# A nanobody interface on a HicB-like antitoxin domain

The target was a HicB-like antitoxin domain-containing protein, with the sequence: MKFPIAIHKDKGSDYGVIVPDFPGCHSWGETIELALTNTIEAIELWVESAIEGGMSVEFKPSTVESLRQNPDYVDAIWAMVDVDPSERAH

The starting binder was a nanobody (VHH): EVQLVESGGGVVQPGRSLRLSCAASGFTRSFYTLHWVRQAPGKGLEWIGNIFGSWPAEYNPSLKSLVTISRDDSTNTLYLQMNSLRAEDTAIYYCARSDPAGPPALGGEMYWGKGTLVTVSS

Folding the sequences together gives this model.
């Protein structure tokens, strides 16, 4: 499944990442490529932890088109990451 | 050294509002997540929500209609606004910091404040 991620880079910092479909799922990287890789792992860990903690998890990806309309995500760099969270739900 | 100091707890009547504060200091990274977590008497920890960087706050879905998390960057202070308080909101409220996921070999660290007690009682 492909999930949208929002990437932001402040002046003088690394790339920070949030995953809107998974609240509290955060990552970072020194490059966009590393941030993408780290975010895949962050999503997998988030799902595993949320299920163990009893949180309800839906695997229903949002779209970048709908998320971009939110002014809180202004200036985000959008990417899609391909993750199968059902494989981690064991 | 990371320091997190909560304040604003106390006894409050049901139906009233309360704002908690967390003064945060000692940070050496530009990316970290600040959380609110609570523990009711005899219960486990319940994650309320967090703020990461300049992004909007994120919430536990069961609580998102009841609370608002904000941050004042000029004072490095995290806030939790709670409205229409109920007896079941009685808990110790903790401010916590985690480092977000990066390369897996780095691991994560969690730093906790001492907590502030909120008692909702008539």
């Amino acid at each position: 499944m492909k999930f949208p991620i929002a990437i932001h880079k402040d002046k003088g910092s690394d790339y920070g990442v949030i995953v809107p479909d998974f609240p509290g799922c955060h990552s970072w990287g020194e490059t966009i490529e590393l941030a993408l890789t780290n975010t895949i792992e962050a999503i997998e860990l988030w799902v595993e932890s949320a299920i163990e903690g009893g949180m309800s998890v839906e695997f229903k990806p949002s779209t970048v088109e709908s998320l971009r309309q939110n002014p809180d995500y202004v200036d985000a760099i959008w990417a899609m990451v391909d993750v199968d969270p059902s494989e981690r739900a064991h | 050294e990371v320091q997190l100091v909560e304040s604003g707890g106390g006894v409050v009547q049901p139906g009233r509002s309360l704002r908690l504060s967390c003064a945060a200091s000692g940070f050496t990274r530009s990316f970290y997540t600040l959380h609110w977590v609570r523990q009711a008497p005899g219960k486990g920890l319940e994650w309320i929500g967090n703020i990461f960087g300049s992004w909007p706050a994120e919430y536990n879905p069961s609580l998102k209609s009841l609370v608002t998390i904000s941050r004042d960057d000029s004072t490095n202070t995290l806030y939790l606004q709670m409205n229409s308080l109920r007896a079941e909101d009685t808990a110790i409220y903790y401010c916590a910091r985690s480092d977000p996921a990066g390369p897996p070999a780095l691991g994560g660290e969690m730093y906790w404040g001492k907590g502030t007690l909120v008692t909702v009682s008539s």

The site centred on the target's strands and adjoining loops. Binder CDR1 lay against target D14 to G16 and H26, CDR2 spread from target H26 across I18 to H8 and Y73, and CDR3 made backbone hydrogen bonds with target H26 and W28.

Every structure and effect on binding described here was computed, not measured. Numbering is sequential along each chain rather than by an antibody scheme, and residues belong to the binder unless assigned to the target. Each design was compared with the parent sequence, meaning the best design up to that point.

## CDR2 and the target's strands

In essence, F52W+L106W pushed predicted binding downward, and the parent was kept. F52 had rested on target G16, V17, I18 and H26, whereas L106 had no lasting contact. The variant could not be placed reliably. An indole may have been too large at position 52, although neither mutation was tested alone.

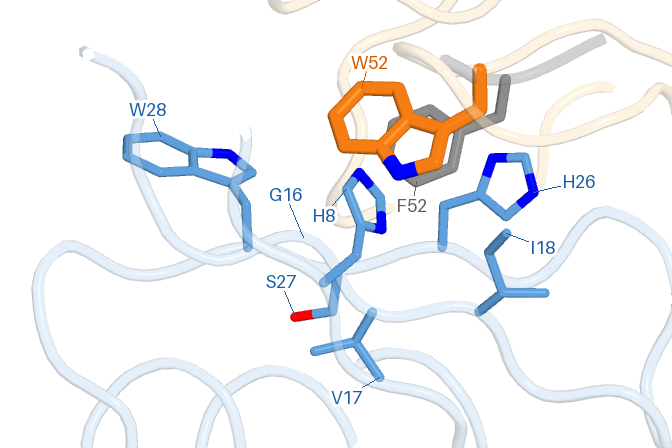
F52W beside target G16, V17, I18 and H26, with the old side chain gray, the new one orange and target residues blue. The close-ups each come from a single predicted structure, whose polar contacts are dashed; the text goes by what most predictions agree on, which may be fewer bonds.

For R29S+W55Y, the outcome was a binder predicted to be looser than the parent, which stayed. R29 had made no consistent contact, but W55 had covered target A6, I7, H8, I18, Y73 and A76. No dependable pose emerged. Tyrosine's hydroxyl may have been costly to bury on this largely nonpolar patch.

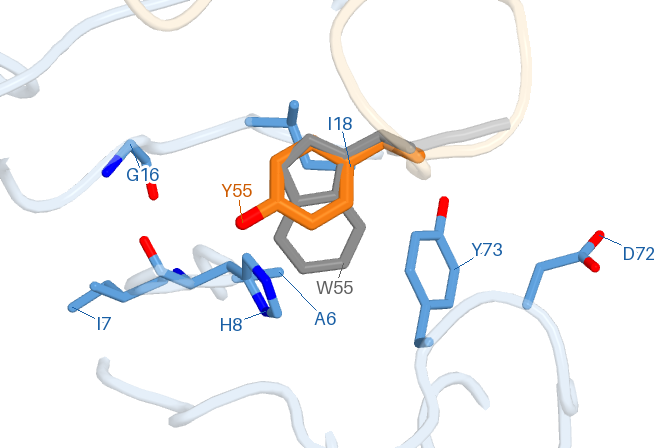
W55Y, laid onto the earlier pose, near target A6, H8, I18 and Y73.

Consider N50Q+W55E. It hurt predicted binding and was dropped. N50 had only grazed target G24 and H26, and the variant's position was uncertain. Exchanging the broad ring of W55 for a carboxylate plausibly sacrificed packing while bringing a charge against target A6 and I18.

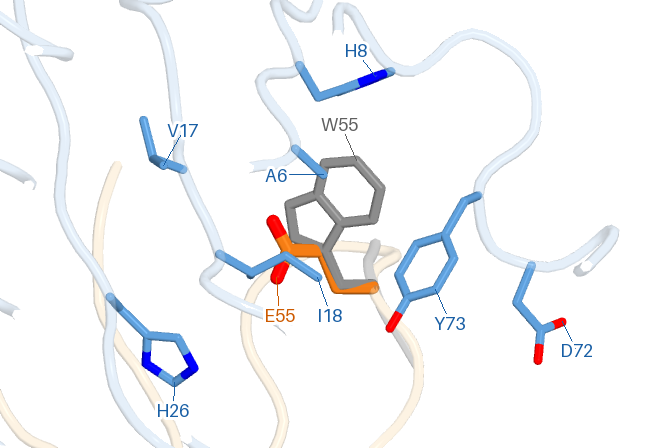
W55E, laid onto the earlier pose, near target A6, H8, I18 and D72.

Once F52T+P103H was made, the binder was expected to grip more loosely than the parent, which was retained. P103 had leaned on target W28 and F52 on the strands, but the variant had no well-defined pose. Threonine was perhaps too short to span target I18 and H26, though losing a rigid proline could also have mattered.

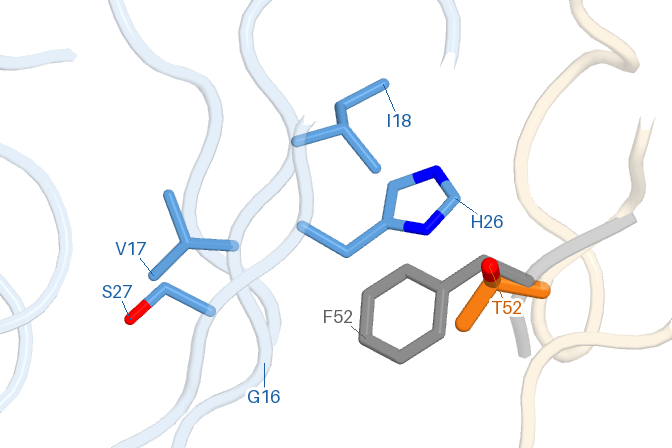
F52T, laid onto the earlier pose, near target G16, I18 and H26.

## The loops bordering the strands

As for S30K+S54I, it was predicted to bind about the same and was not adopted. Unlike S30, K30 reached target D10 and S13, forming a salt bridge with the aspartate. I54 packed against target H8, which serine had merely brushed. Exposed ion pairs often repay little more than their desolvation cost, which may explain the lack of gain.

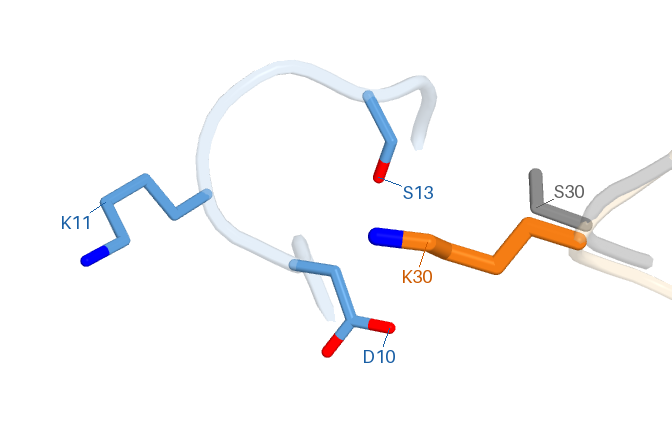
S30K beside target D10, K11 and S13.

P56G+P104G gave a binder predicted to be on par with the parent, which again stayed. Packing against target D72 and Y73 dwindled at position 56, and position 104 lost a glancing contact with target N38. Other changes may have compensated: W55 traded target Y73 for a hydrogen bond to target H8, and P100 gained target S27 and W28.

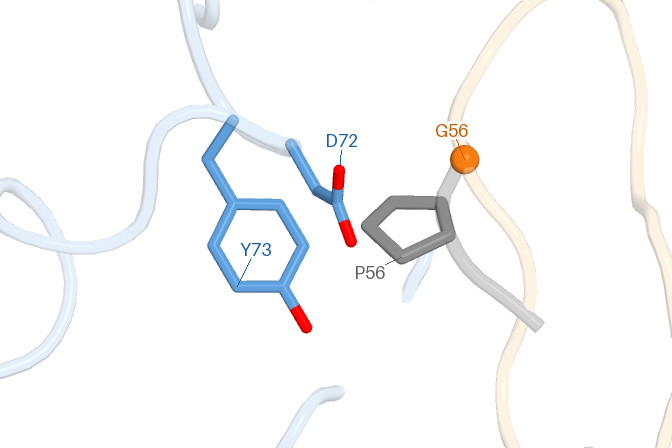
P56G beside target D72 and Y73.

## The surface around target H26 and I18

Overall, E58V+G102Q moved computed binding downward and was set aside. E58 had contacted target P23 and hydrogen-bonded to target H26 and the target G24 backbone, while G102 had skimmed target W28 and N38. No reliable pose remained. Valine's side chain cannot form hydrogen bonds, and glutamine may also have crowded CDR3.

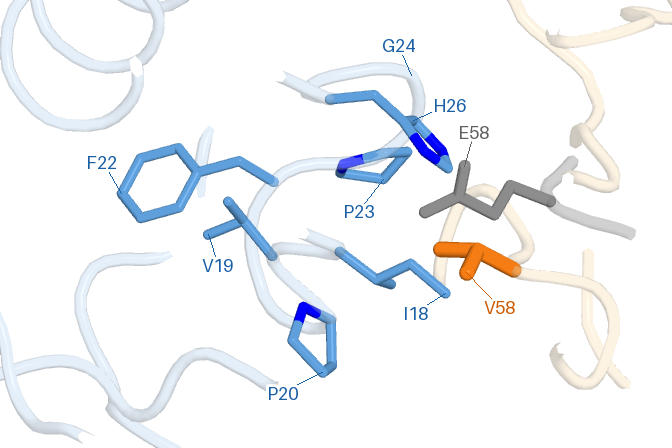
E58V beside target P23, G24 and H26.

For A101L+G102Y, predicted binding was level with the parent, so nothing was carried forward. A101 had touched target A42 and formed backbone hydrogen bonds with target H26 and W28. L101 instead packed against target S27, W28 and N38, while Y102 found no stable partner. New contacts from R29 and S30 accompanied lost packing by T33 and W47, suggesting an even exchange.

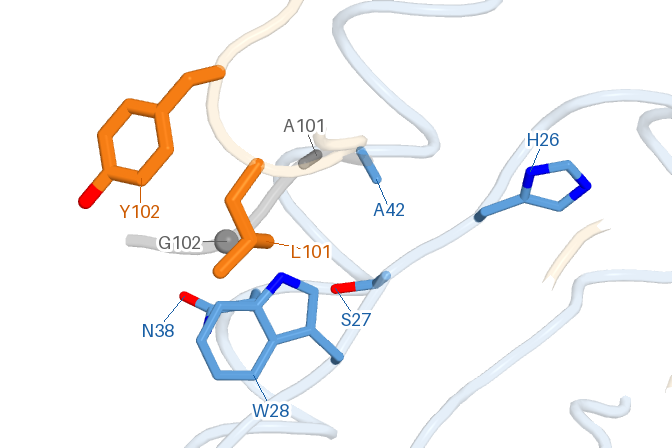
A101L+G102Y beside target H26, S27, W28 and N38.

Next came R29S+F52M. It weakened modelled binding, and the parent stood. Of the two original residues only F52 had steadily engaged the target, and the variant could not be positioned with confidence. Larger, smaller and more flexible replacements had now all appeared in poorer designs, suggesting that a phenyl ring suited position 52, although each came with a second mutation.

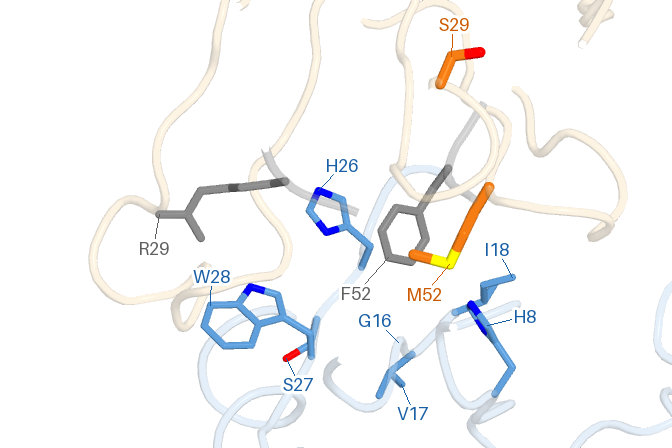
R29S+F52M, with target G16, V17, I18 and H26.

Once W55F+P103Q was made, the binder was predicted to grip more tightly, and it became the parent sequence. F55 kept target A6, I7, H8, I18 and Y73, gave up target A76 and added target G16 and V17. S54 gained a hydrogen bond to target H8, while Q103 hardly reached target W28, where proline had packed. The smaller ring, lacking tyrosine's hydroxyl, probably seated better on the strands, but its contribution was not isolated.

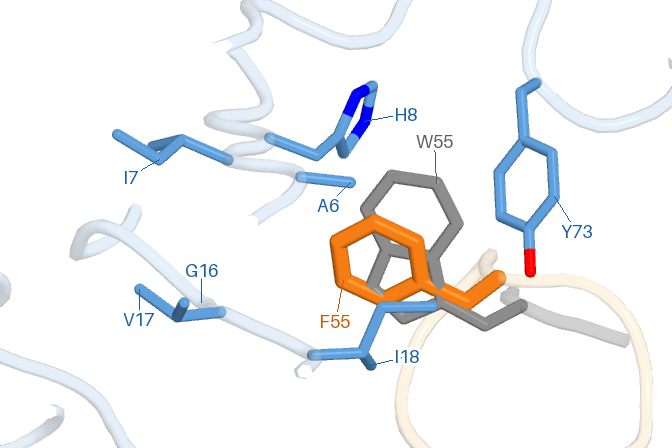
W55F among target A6, I7, H8, G16, V17, I18 and Y73.

As for F31Q+E58F+P100Q, it was predicted to bind far worse and was discarded. In the parent, F31 had covered target D14 to G16 and W28, P100 had lain along target H26 to W28, and E58 had hydrogen-bonded to target G24 and H26. The variant had no trustworthy pose. Making two packing residues polar and a hydrogen-bonding residue nonpolar probably mismatched several patches at once.

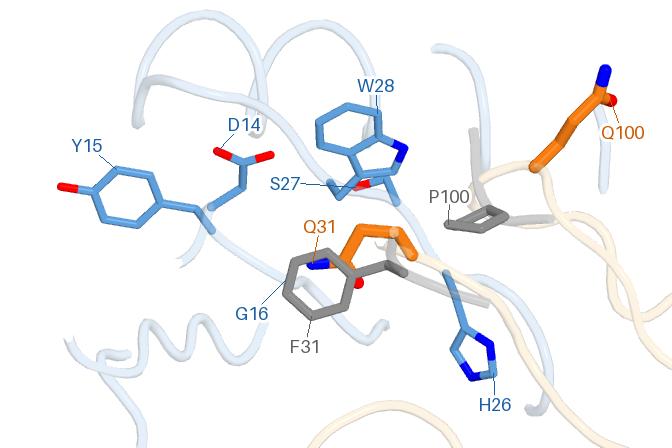
F31Q+P100Q, laid onto the earlier pose, near target D14, G16, H26 and W28.

## The CDR1 and CDR3 side of the interface

T33V+A105F gave a binder predicted to be better than the parent, which it replaced. V33 still packed against target H26 but lacked threonine's hydrogen bond. A105 had made no regular contact, whereas F105 lay on target W46, S49, A50 and M55, and P104 picked up target L45. Burying this largely nonpolar helical surface plausibly outweighed the losses, which included the backbone bond from A101 to target H26. The valine may have contributed too.

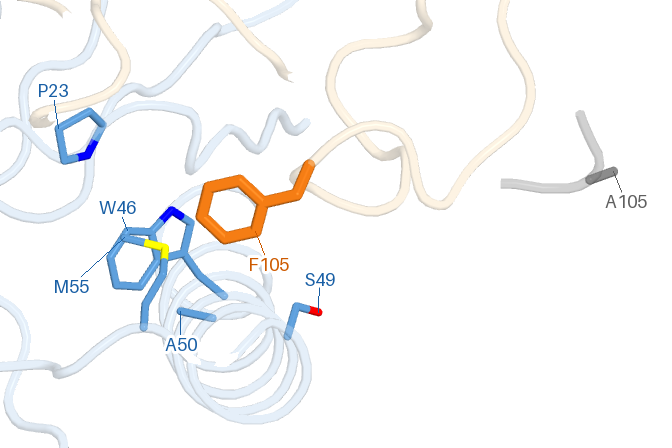
A105F near target W46, S49, A50 and M55, with the old binder laid onto the new pose.

In short, Q103P+M110F lowered predicted binding and was not kept. Q103 had by now settled against target L45, but P103 only brushed target N38, and F105 lost target S49. Position 110 had no persistent contact with either side chain, so any effect it had was presumably indirect, through the shape of CDR3.

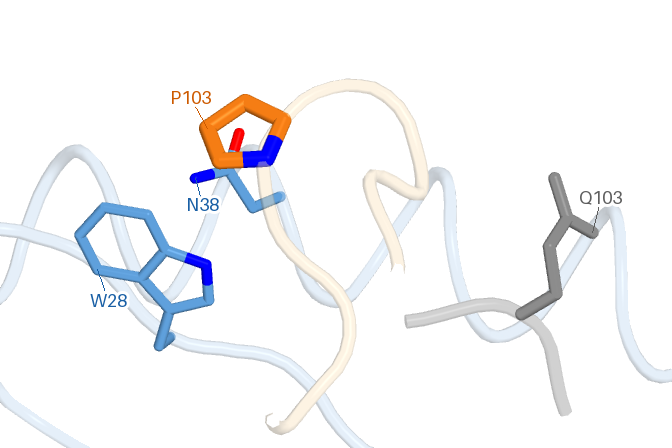
Q103P near target W28 and N38, with the old binder laid onto the new pose.

For F31L+D99E+Q103P, the outcome was a binder predicted to be tighter, and all three mutations were carried forward. L31 kept target W28 and exchanged target G16 for D14, while E99 lost aspartate's faint contact with target W28. This time P103 packed against target L45 and W46, and G102 gained a backbone hydrogen bond with target H26. P104 shifted from the helix to target G24. Since Q103P had also appeared in a poorer design, its value seemed to depend on the accompanying mutations.

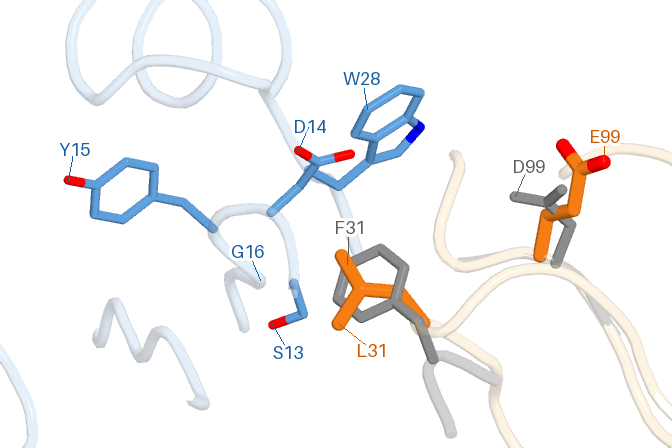
F31L+D99E beside target D14, G16 and W28.

Consider also A101N+G107F. It helped predicted binding and became the parent sequence. Direct contacts did not explain this: position 101 still only grazed target H26, and position 107 remained without a steady partner. Elsewhere, P61 gained target P23 and F105 renewed its packing against target W46 and S49, while F52 lost target I18 and S54 its bond to target H8. The binder may have resettled on the site.

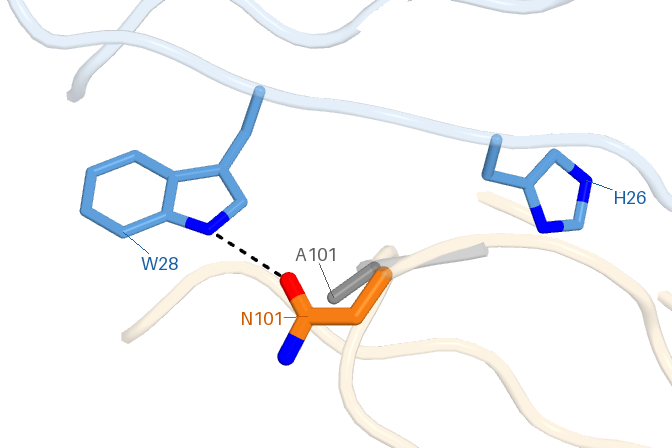
A101N beside target H26 and W28.

Once P100N+G102T was made, the binder was expected to grip far more loosely, so the parent was retained. P100 and G102 had formed backbone hydrogen bonds with target S27 and H26, respectively. Both bonds vanished, leaving N100 against target W28 and T102 scarcely reaching target G24. Proline restricts the backbone and glycine permits unusual angles, so together they may have shaped the loop for pairing with the strand.

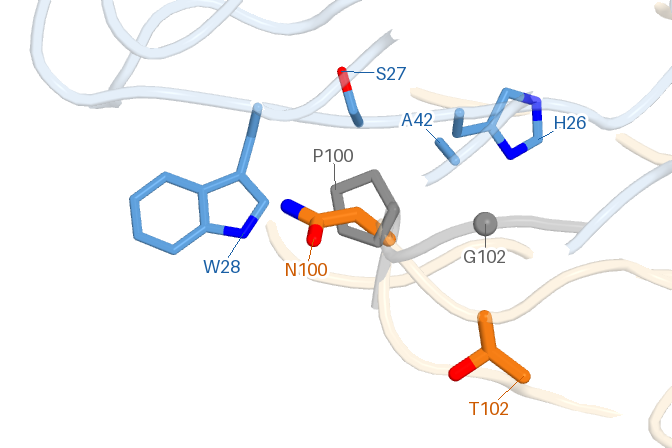
P100N+G102T beside target H26, S27 and W28.

As for L31Y+F105I, it was predicted to bind far worse and was rejected. Y31 touched target S13 rather than target D14 and W28. I105 held none of the contacts with target W46, S49, A50 and M55, and G102 lost its backbone bond to target H26. The shorter, branched isoleucine probably could not replace the ring, though the tyrosine may have shared responsibility.

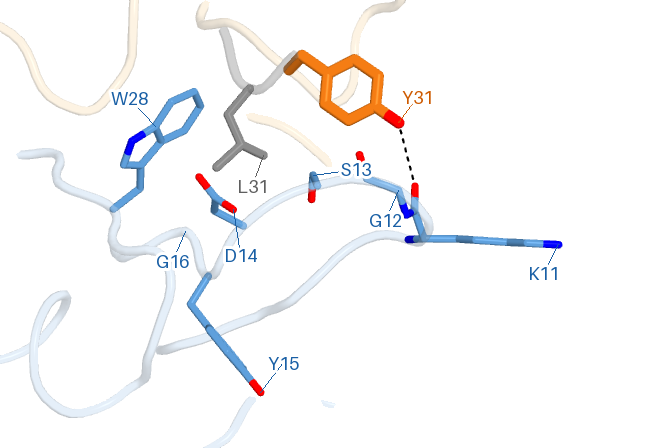
L31Y beside target S13, D14 and W28.

## The assembled interface

The best design overall arose with A101N+G107F and was predicted to bind far better than the start, with a confidently modelled interface. It carried F31L+T33V+W55F+D99E+A101N+A105F+G107F, position 103 having returned to proline.

Its sequence was: EVQLVESGGGVVQPGRSLRLSCAASGFTRSLYVLHWVRQAPGKGLEWIGNIFGSFPAEYNPSLKSLVTISRDDSTNTLYLQMNSLRAEDTAIYYCARSEPNGPPFLFGEMYWGKGTLVTVSS

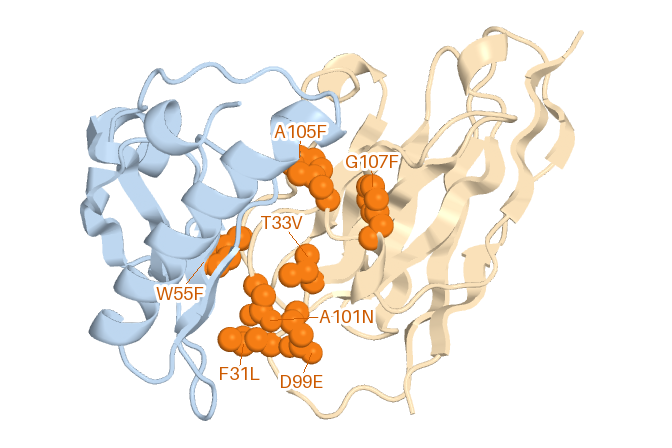
The final complex, with the target pale blue, the binder pale orange and side chains that differ from the start as orange spheres.

The predictions favored three phenyl rings: F52 against target G16 and H26, F55 on the strand patch around target A6 and I18, and F105 on the surface around target W46 and A50. They also favored E58 as a hydrogen-bonding partner for target G24 and H26, and P100 and G102 for backbone pairing with target S27 and H26. Nonpolar L31, V33 and P103 added packing against target W28, H26 and L45, respectively.

Disfavored designs replaced F52 or E58, put a hydroxyl or charge at position 55, gave position 31 a polar group, exchanged P100 and G102 together, or used isoleucine at position 105. Extra contacts at the rim brought no predicted gain. Because mutations always came in groups, these preferences remained inferences about individual positions.